Fitting a minibinder to an arginine-rich patch on a glycosyl transferase

How does a small protein grip a surface where long, flexible, positively charged side chains surround a few aromatic rings? That is the problem posed by this site on a group 2 family glycosyl transferase from Desulfovibrionaceae. All structures and binding outcomes here are computed, and none is measured.

Target sequence: MPDAAPRYSIITPSRGDRPVALGLAIDSARTAMERAGLAPGDVEMLIGFDGVKGERVRPDGFVRWFDFRPDKDYGNAIRNGLLRAARGRRILFLDDDNSLTPEAFLIYEAYPDVDLLIARIDVSLAHKAAYLPVIEEGRDPVWQSNIDPLCLCMTRELAVVRCEGWQGRSYEADYRNMLRYYRRARSVQFSERTVGIYDSGRGLDEGGLNFRQVRKEQENAAS

Starting binder, 63 residues: MIEIENKSEFIRRFREFAKENLPVVLNDDTSDEEVLDSLSIFFPIPISESELVKRLRELGLLD

The site centers on a target strand running from Arg64 to Phe68, with Lys53, Arg56, Arg69, Arg87 and Arg156 nearby. The binder meets it with its second helix and the flanking loops. Each trial alters the baseline, meaning the best design so far.

Trial 1 makes the swaps N27D/D37N/I45W. Bottom line: improved predicted binding. Binder loop residue 27, previously unengaged, now forms a salt bridge with target Lys53. In the second helix, Asn37 gives up aspartate's salt bridge to target Arg64 but hydrogen-bonds to it through the backbone. Trp45, in the following loop, keeps isoleucine's contact with target Arg87 and also reaches target Pro2 and Ala5. The new charge pair and broader contact are both plausible contributors. This variant becomes the baseline.

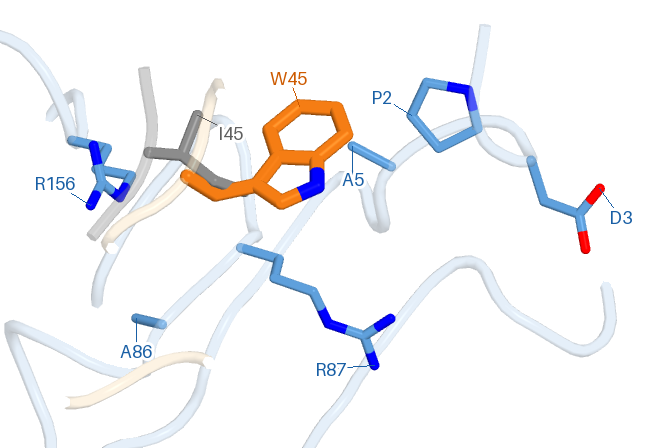
I45W near target Pro2, Ala5, Arg87 and Arg156, with the old side chain gray, the new one orange and target residues blue. These views use one predicted model apiece and draw its polar contacts as dashes; a bond that most other predictions lack is treated as absent in the text.

Trial 2 tries E20D/F42R/W45P. The modeled complex suggests much tighter binding. Binder Pro45 gives up tryptophan's reach and nestles against target Ala85 and Arg87, keeping the backbone hydrogen bond to Arg156. Its ring may steady the loop in a shape that fits. Binder position 20, in the first helix, makes no lasting contact either way, and Arg42 loses phenylalanine's faint touch on target Arg84. Proline cannot be credited alone, and all three swaps carry forward.

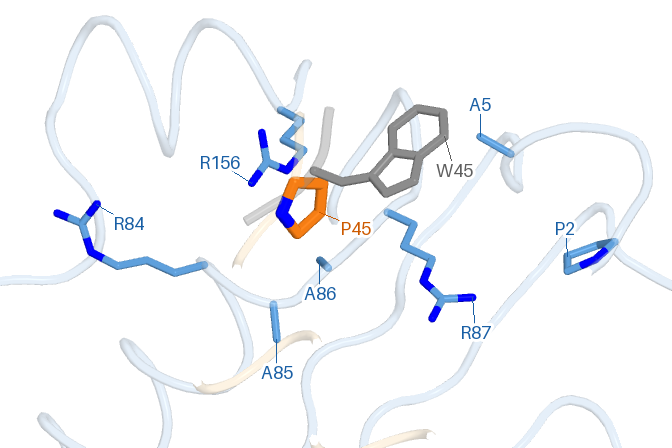
W45P beside target Ala85, Arg87 and Arg156.

Trial 3 tests P23H/V25F/E34S. The short version: likely far worse binding. The variant cannot be placed reliably, so only the old contacts offer clues. Binder loop residues Pro23 and Val25 pair backbone to backbone with target Arg69 and Asp67, and larger side chains may disturb that alignment. Serine also lacks the charge that binder Glu34, in the second helix, offers target Arg56. The baseline stays.

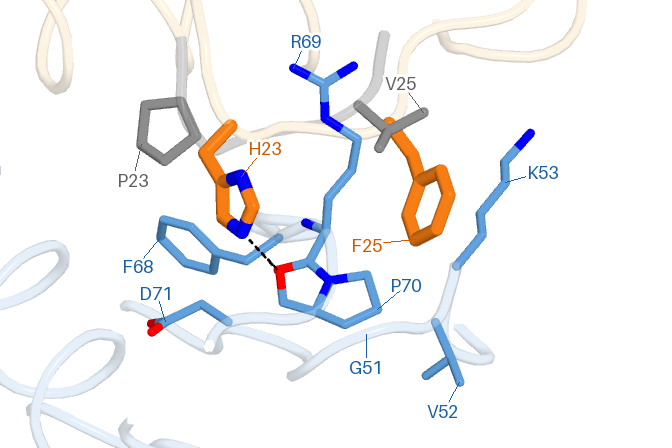
V25F and P23H near target Lys53, Phe68 and Arg69.

Trial 4 brings V24I/D27N/T30S, all in that loop. Bottom line: poorer predicted binding. Binder Ile24 rests against target Asp67 and Phe68 just as valine does. However, Asp27's salt bridge and Thr30's hydrogen bond to target Lys53 both fade to glancing contacts. Letting go of that lysine is the likeliest cost, and the swaps are dropped.

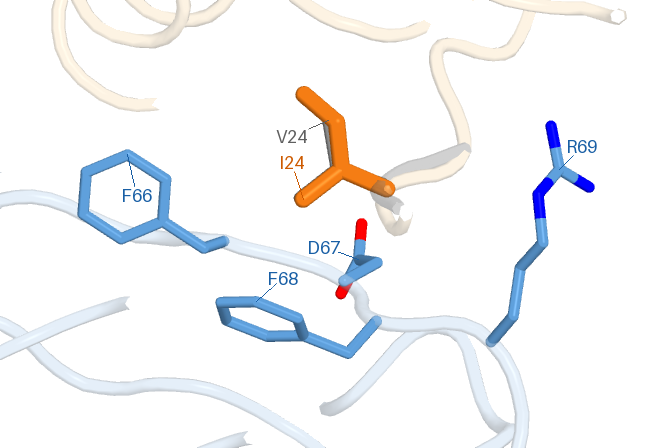
V24I beside target Asp67 and Phe68.

Trial 5 introduces L22Y/V24F/P45M. The model suggests a far looser complex, with no trustworthy placement. In the baseline, binder Leu22 hydrogen-bonds through its backbone to target Arg69, Val24 lies against Phe68, and Pro45 against Ala85. Aromatic rings may crowd the first loop while methionine relaxes the second, but these effects cannot be separated. The baseline holds.

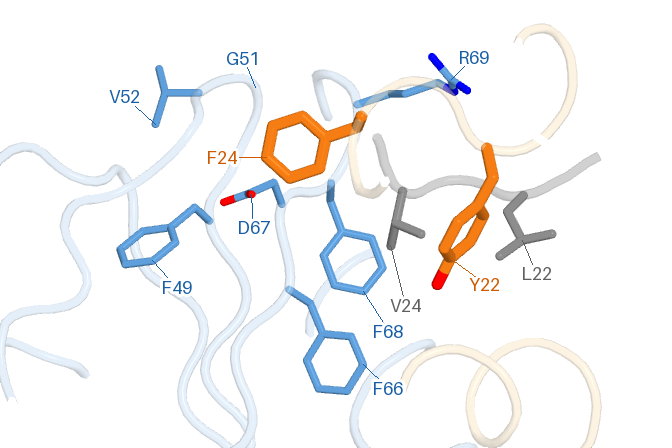
V24F and L22Y, laid onto the earlier design's pose, near target Phe66, Asp67, Phe68 and Arg69.

Trial 6 pairs K19L/V24A. In short, binding is likely much worse. Binder position 19, in the first helix, keeps its backbone hydrogen bond to target Arg69. Ala24, though, only grazes the Asp67 and Phe68 that valine covers. Lost nonpolar contact is a reasonable explanation, although the leucine may contribute. Neither swap is kept.

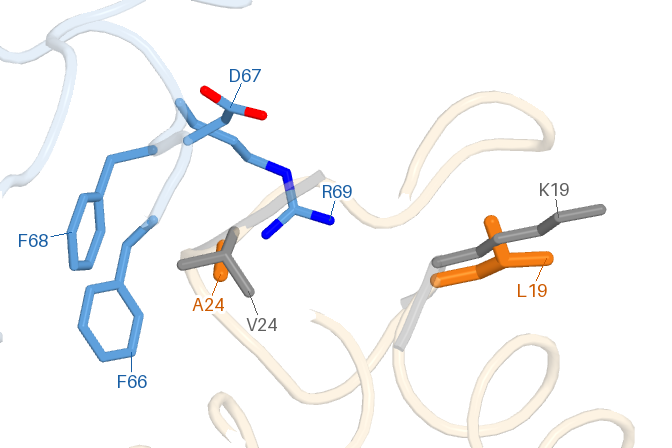
V24A and K19L near target Asp67, Phe68 and Arg69.

Trial 7 makes P23M/E49L. Bottom line: weaker computed binding. Binder Met23 retains proline's contact with target Phe68 and its backbone bond to Arg69. Position 49, in the third helix, loses only a faint touch on target Met1. The contacts do not explain the decline, though proline's stiffness may matter. The baseline is unchanged.

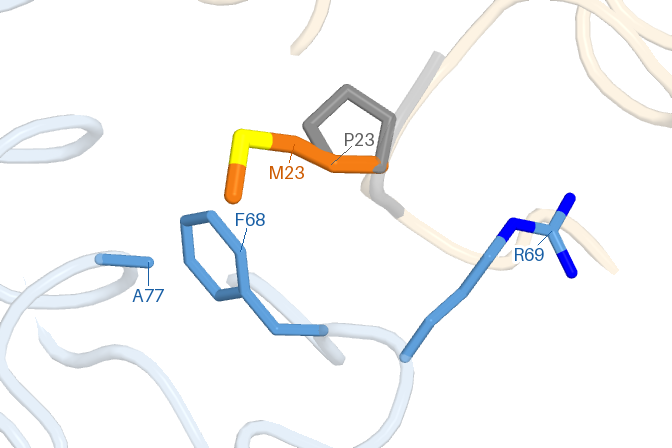
P23M beside target Phe68 and Arg69.

Trial 8 tries A18G/L22F/S38F. The modeled complex suggests looser binding. Binder positions 18 and 22 keep their backbone bonds to target Arg69. In the second helix, Phe38 presses against target Phe66 and Asp67, where serine merely brushes Phe66. Yet binder Lys19 and Asn37 lose their backbone bonds to target Arg69 and Arg64, and Ser40 loses contact with Ala85. The added bulk may shift the binder, or glycine may weaken its first helix. The variant is set aside.

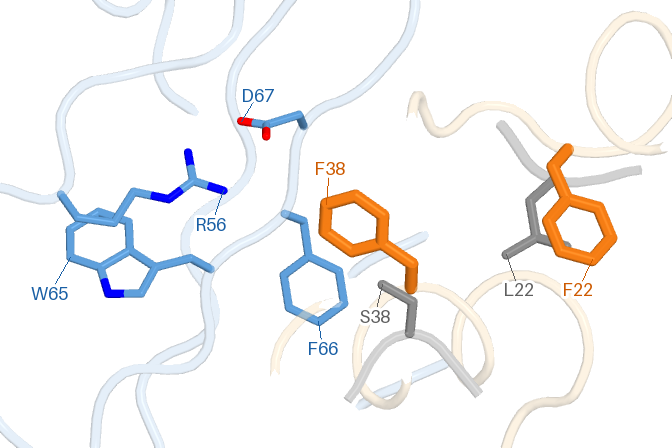
S38F and L22F near target Trp65, Phe66 and Asp67.

Trial 9 tests D27I/T30Y/E34P. The short version: likely much worse binding, with no dependable model of the complex. The swaps remove the binder side chains that bond to target Lys53 and Arg56. Proline can also distort a helix, so lost charge pairs and a disturbed fold are both possible causes. The baseline stays.

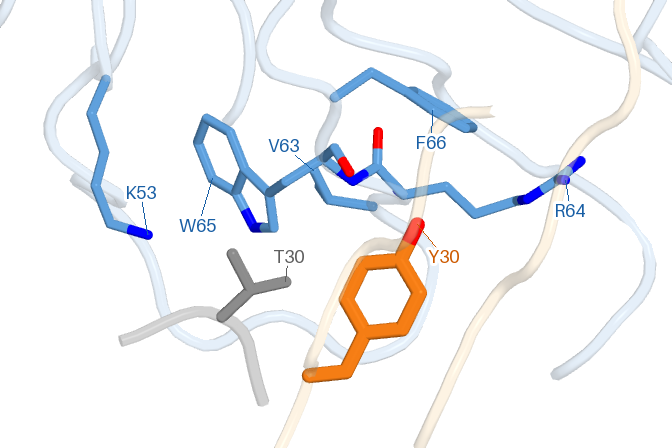
T30Y, laid onto the earlier design's pose, near target Lys53, Trp65 and Phe66.

Trial 10 combines T30Y/N37E/P45V. Bottom line: far poorer predicted binding. Binder Glu37 adds salt bridges to target Arg64 and Arg87, and Tyr30 hydrogen-bonds to target Asp67. But Thr30's hydrogen bond and Asp27's salt bridge to Lys53 both disappear, and Val45 leans on target Arg156 instead of Ala85 and Arg87. The new bonds apparently cannot offset those losses, and nothing carries forward.

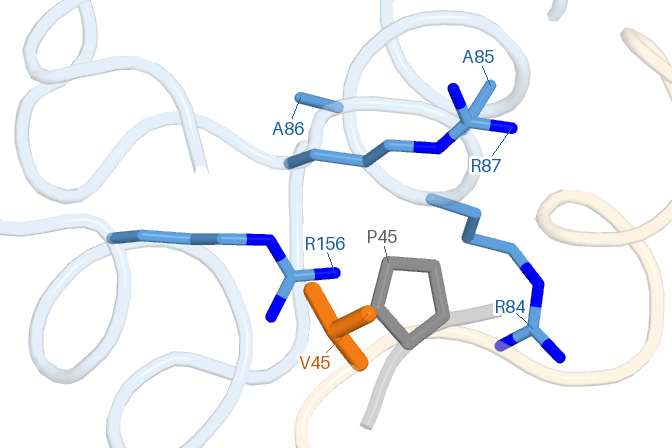
P45V among target Ala85, Arg87 and Arg156.

Trial 11 introduces S40D/P45Q/P46Q. The model points to looser binding. In the binder's second helix, Asp40 replaces serine's hydrogen bond to target Arg64 with salt bridges to Arg64 and Arg87. Gln45 still meets Arg87 but loses Ala85 and the backbone bond to Arg156, while position 46 remains marginal. Removing adjacent prolines may cost more in loop order than the charge returns. The baseline holds.

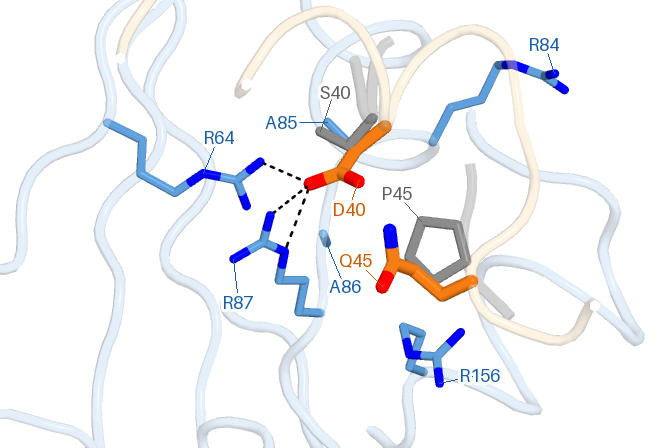
S40D and P45Q near target Arg64, Ala85, Arg87 and Arg156.

Trial 12 pairs I2A/P45A. In short, binding is likely worse. Binder position 2 sits away from the interface with either residue. Ala45 keeps target Arg87 and the bond to Arg156 but no longer reaches Ala85. Among the residues modeled at 45, only proline makes that contact, which suggests its shape matters, though an indirect effect of I2A remains possible. Both swaps are dropped.

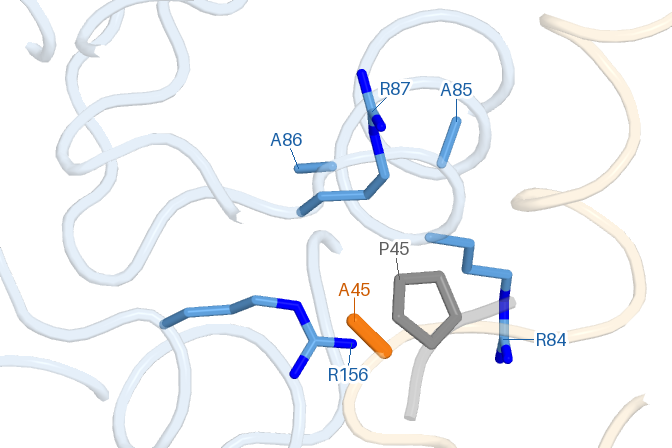
P45A beside target Ala85, Arg87 and Arg156.

Trial 13 makes M1V/K19Y/V25E. Bottom line: much poorer predicted binding. Binder position 1 stays clear of the target, and Tyr19 keeps the backbone bond to Arg69. Glu25 preserves valine's contacts and adds a salt bridge to target Arg69, while binder Pro45 slips off Ala85. These changes hardly explain so large a drop. One possibility is that valine, which favors extended backbones, better supports pairing with target Asp67. The baseline remains.

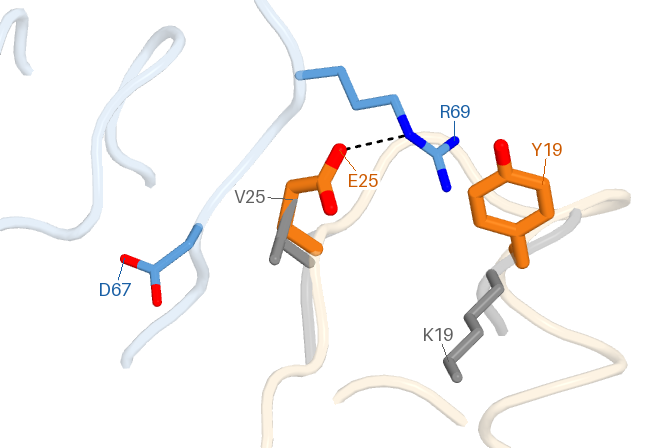
V25E and K19Y near target Asp67 and Arg69.

Trial 14 tries I4L/R15K. The modeled complex suggests tighter binding. Neither binder position 4, in the opening loop, nor 15, in the first helix, makes lasting contact before or after. Binder Pro44 regains a contact with target Arg84 that several unsuccessful variants also show, so the contacts leave the gain unexplained. This variant becomes the baseline.

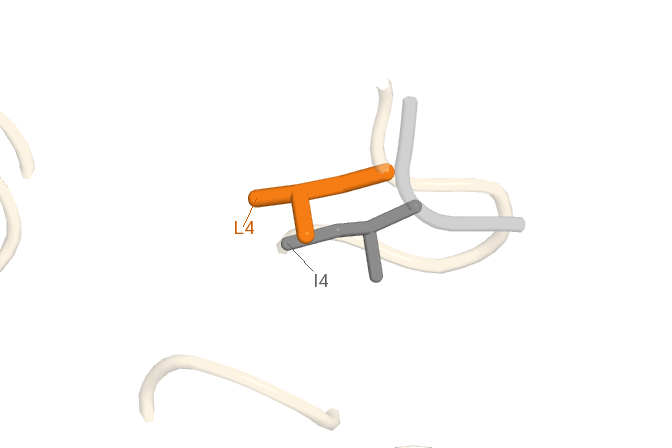
I4L, with no target residue close enough to be drawn.

Trial 15 tests I2P/S8P/K54R. The short version: likely no real change in binding. These binder positions, in the opening loop, first helix and third helix, hold no steady contact in either form. Binder Pro44 loses target Arg84 again, suggesting that this contact is not decisive. The baseline stays.

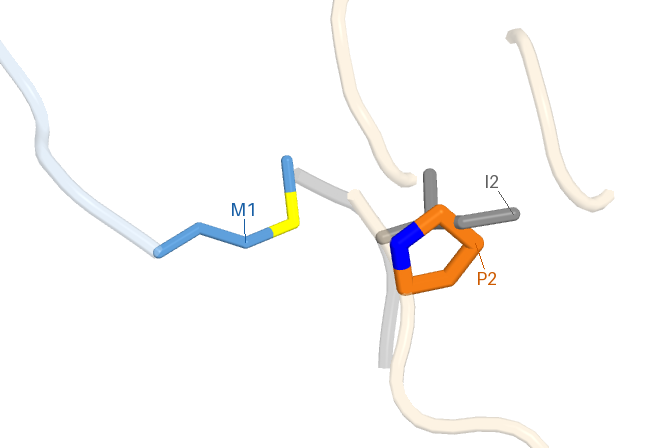
I2P near target Met1.

The best design overall comes from trial 14. It carries I4L/R15K/E20D/N27D/D37N/F42R/I45P relative to the start, has a confidently modeled interface, and is predicted to bind far better.

Final binder: MIELENKSEFIRRFKEFAKDNLPVVLDDDTSDEEVLNSLSIRFPPPISESELVKRLRELGLLD

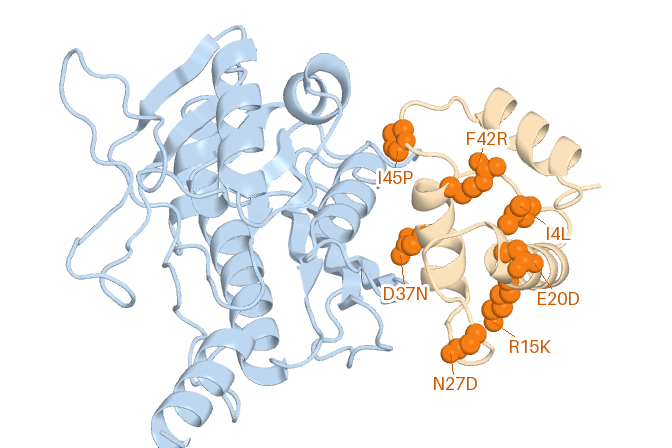
The whole final complex, with the target pale blue, the binder pale orange and side chains that differ from the start as orange spheres.

The predictions favor a binder whose backbone does much of the gripping. Binder residues 18, 19, 22 and 23 hydrogen-bond to target Arg69, and residue 25 pairs with Asp67. Compact nonpolar side chains suit this stretch: Pro23, Val24 and Val25, with Ile41 from the second helix covering target Phe66 and Phe68. At the other end, Pro45 is favored against target Ala85 and Arg87, with its backbone bonded to Arg156.

Negative charge is favored at particular spots, with binder Asp27 and Asp29 facing target Lys53 and Glu34 facing Arg56. Near target Arg64, the best design uses neutral, polar Asn37 and Ser40. Since every trial combines swaps, single-position preferences remain inferences. With that caution, the predictions argue against aromatic bulk in the binder's 22–25 loop, shrinking Val24, replacing Pro23 or Pro45, and releasing target Lys53. They also warn against adding acids just because an arginine is near: variants with new salt bridges from binder positions 25, 37 or 40 are all predicted to bind worse.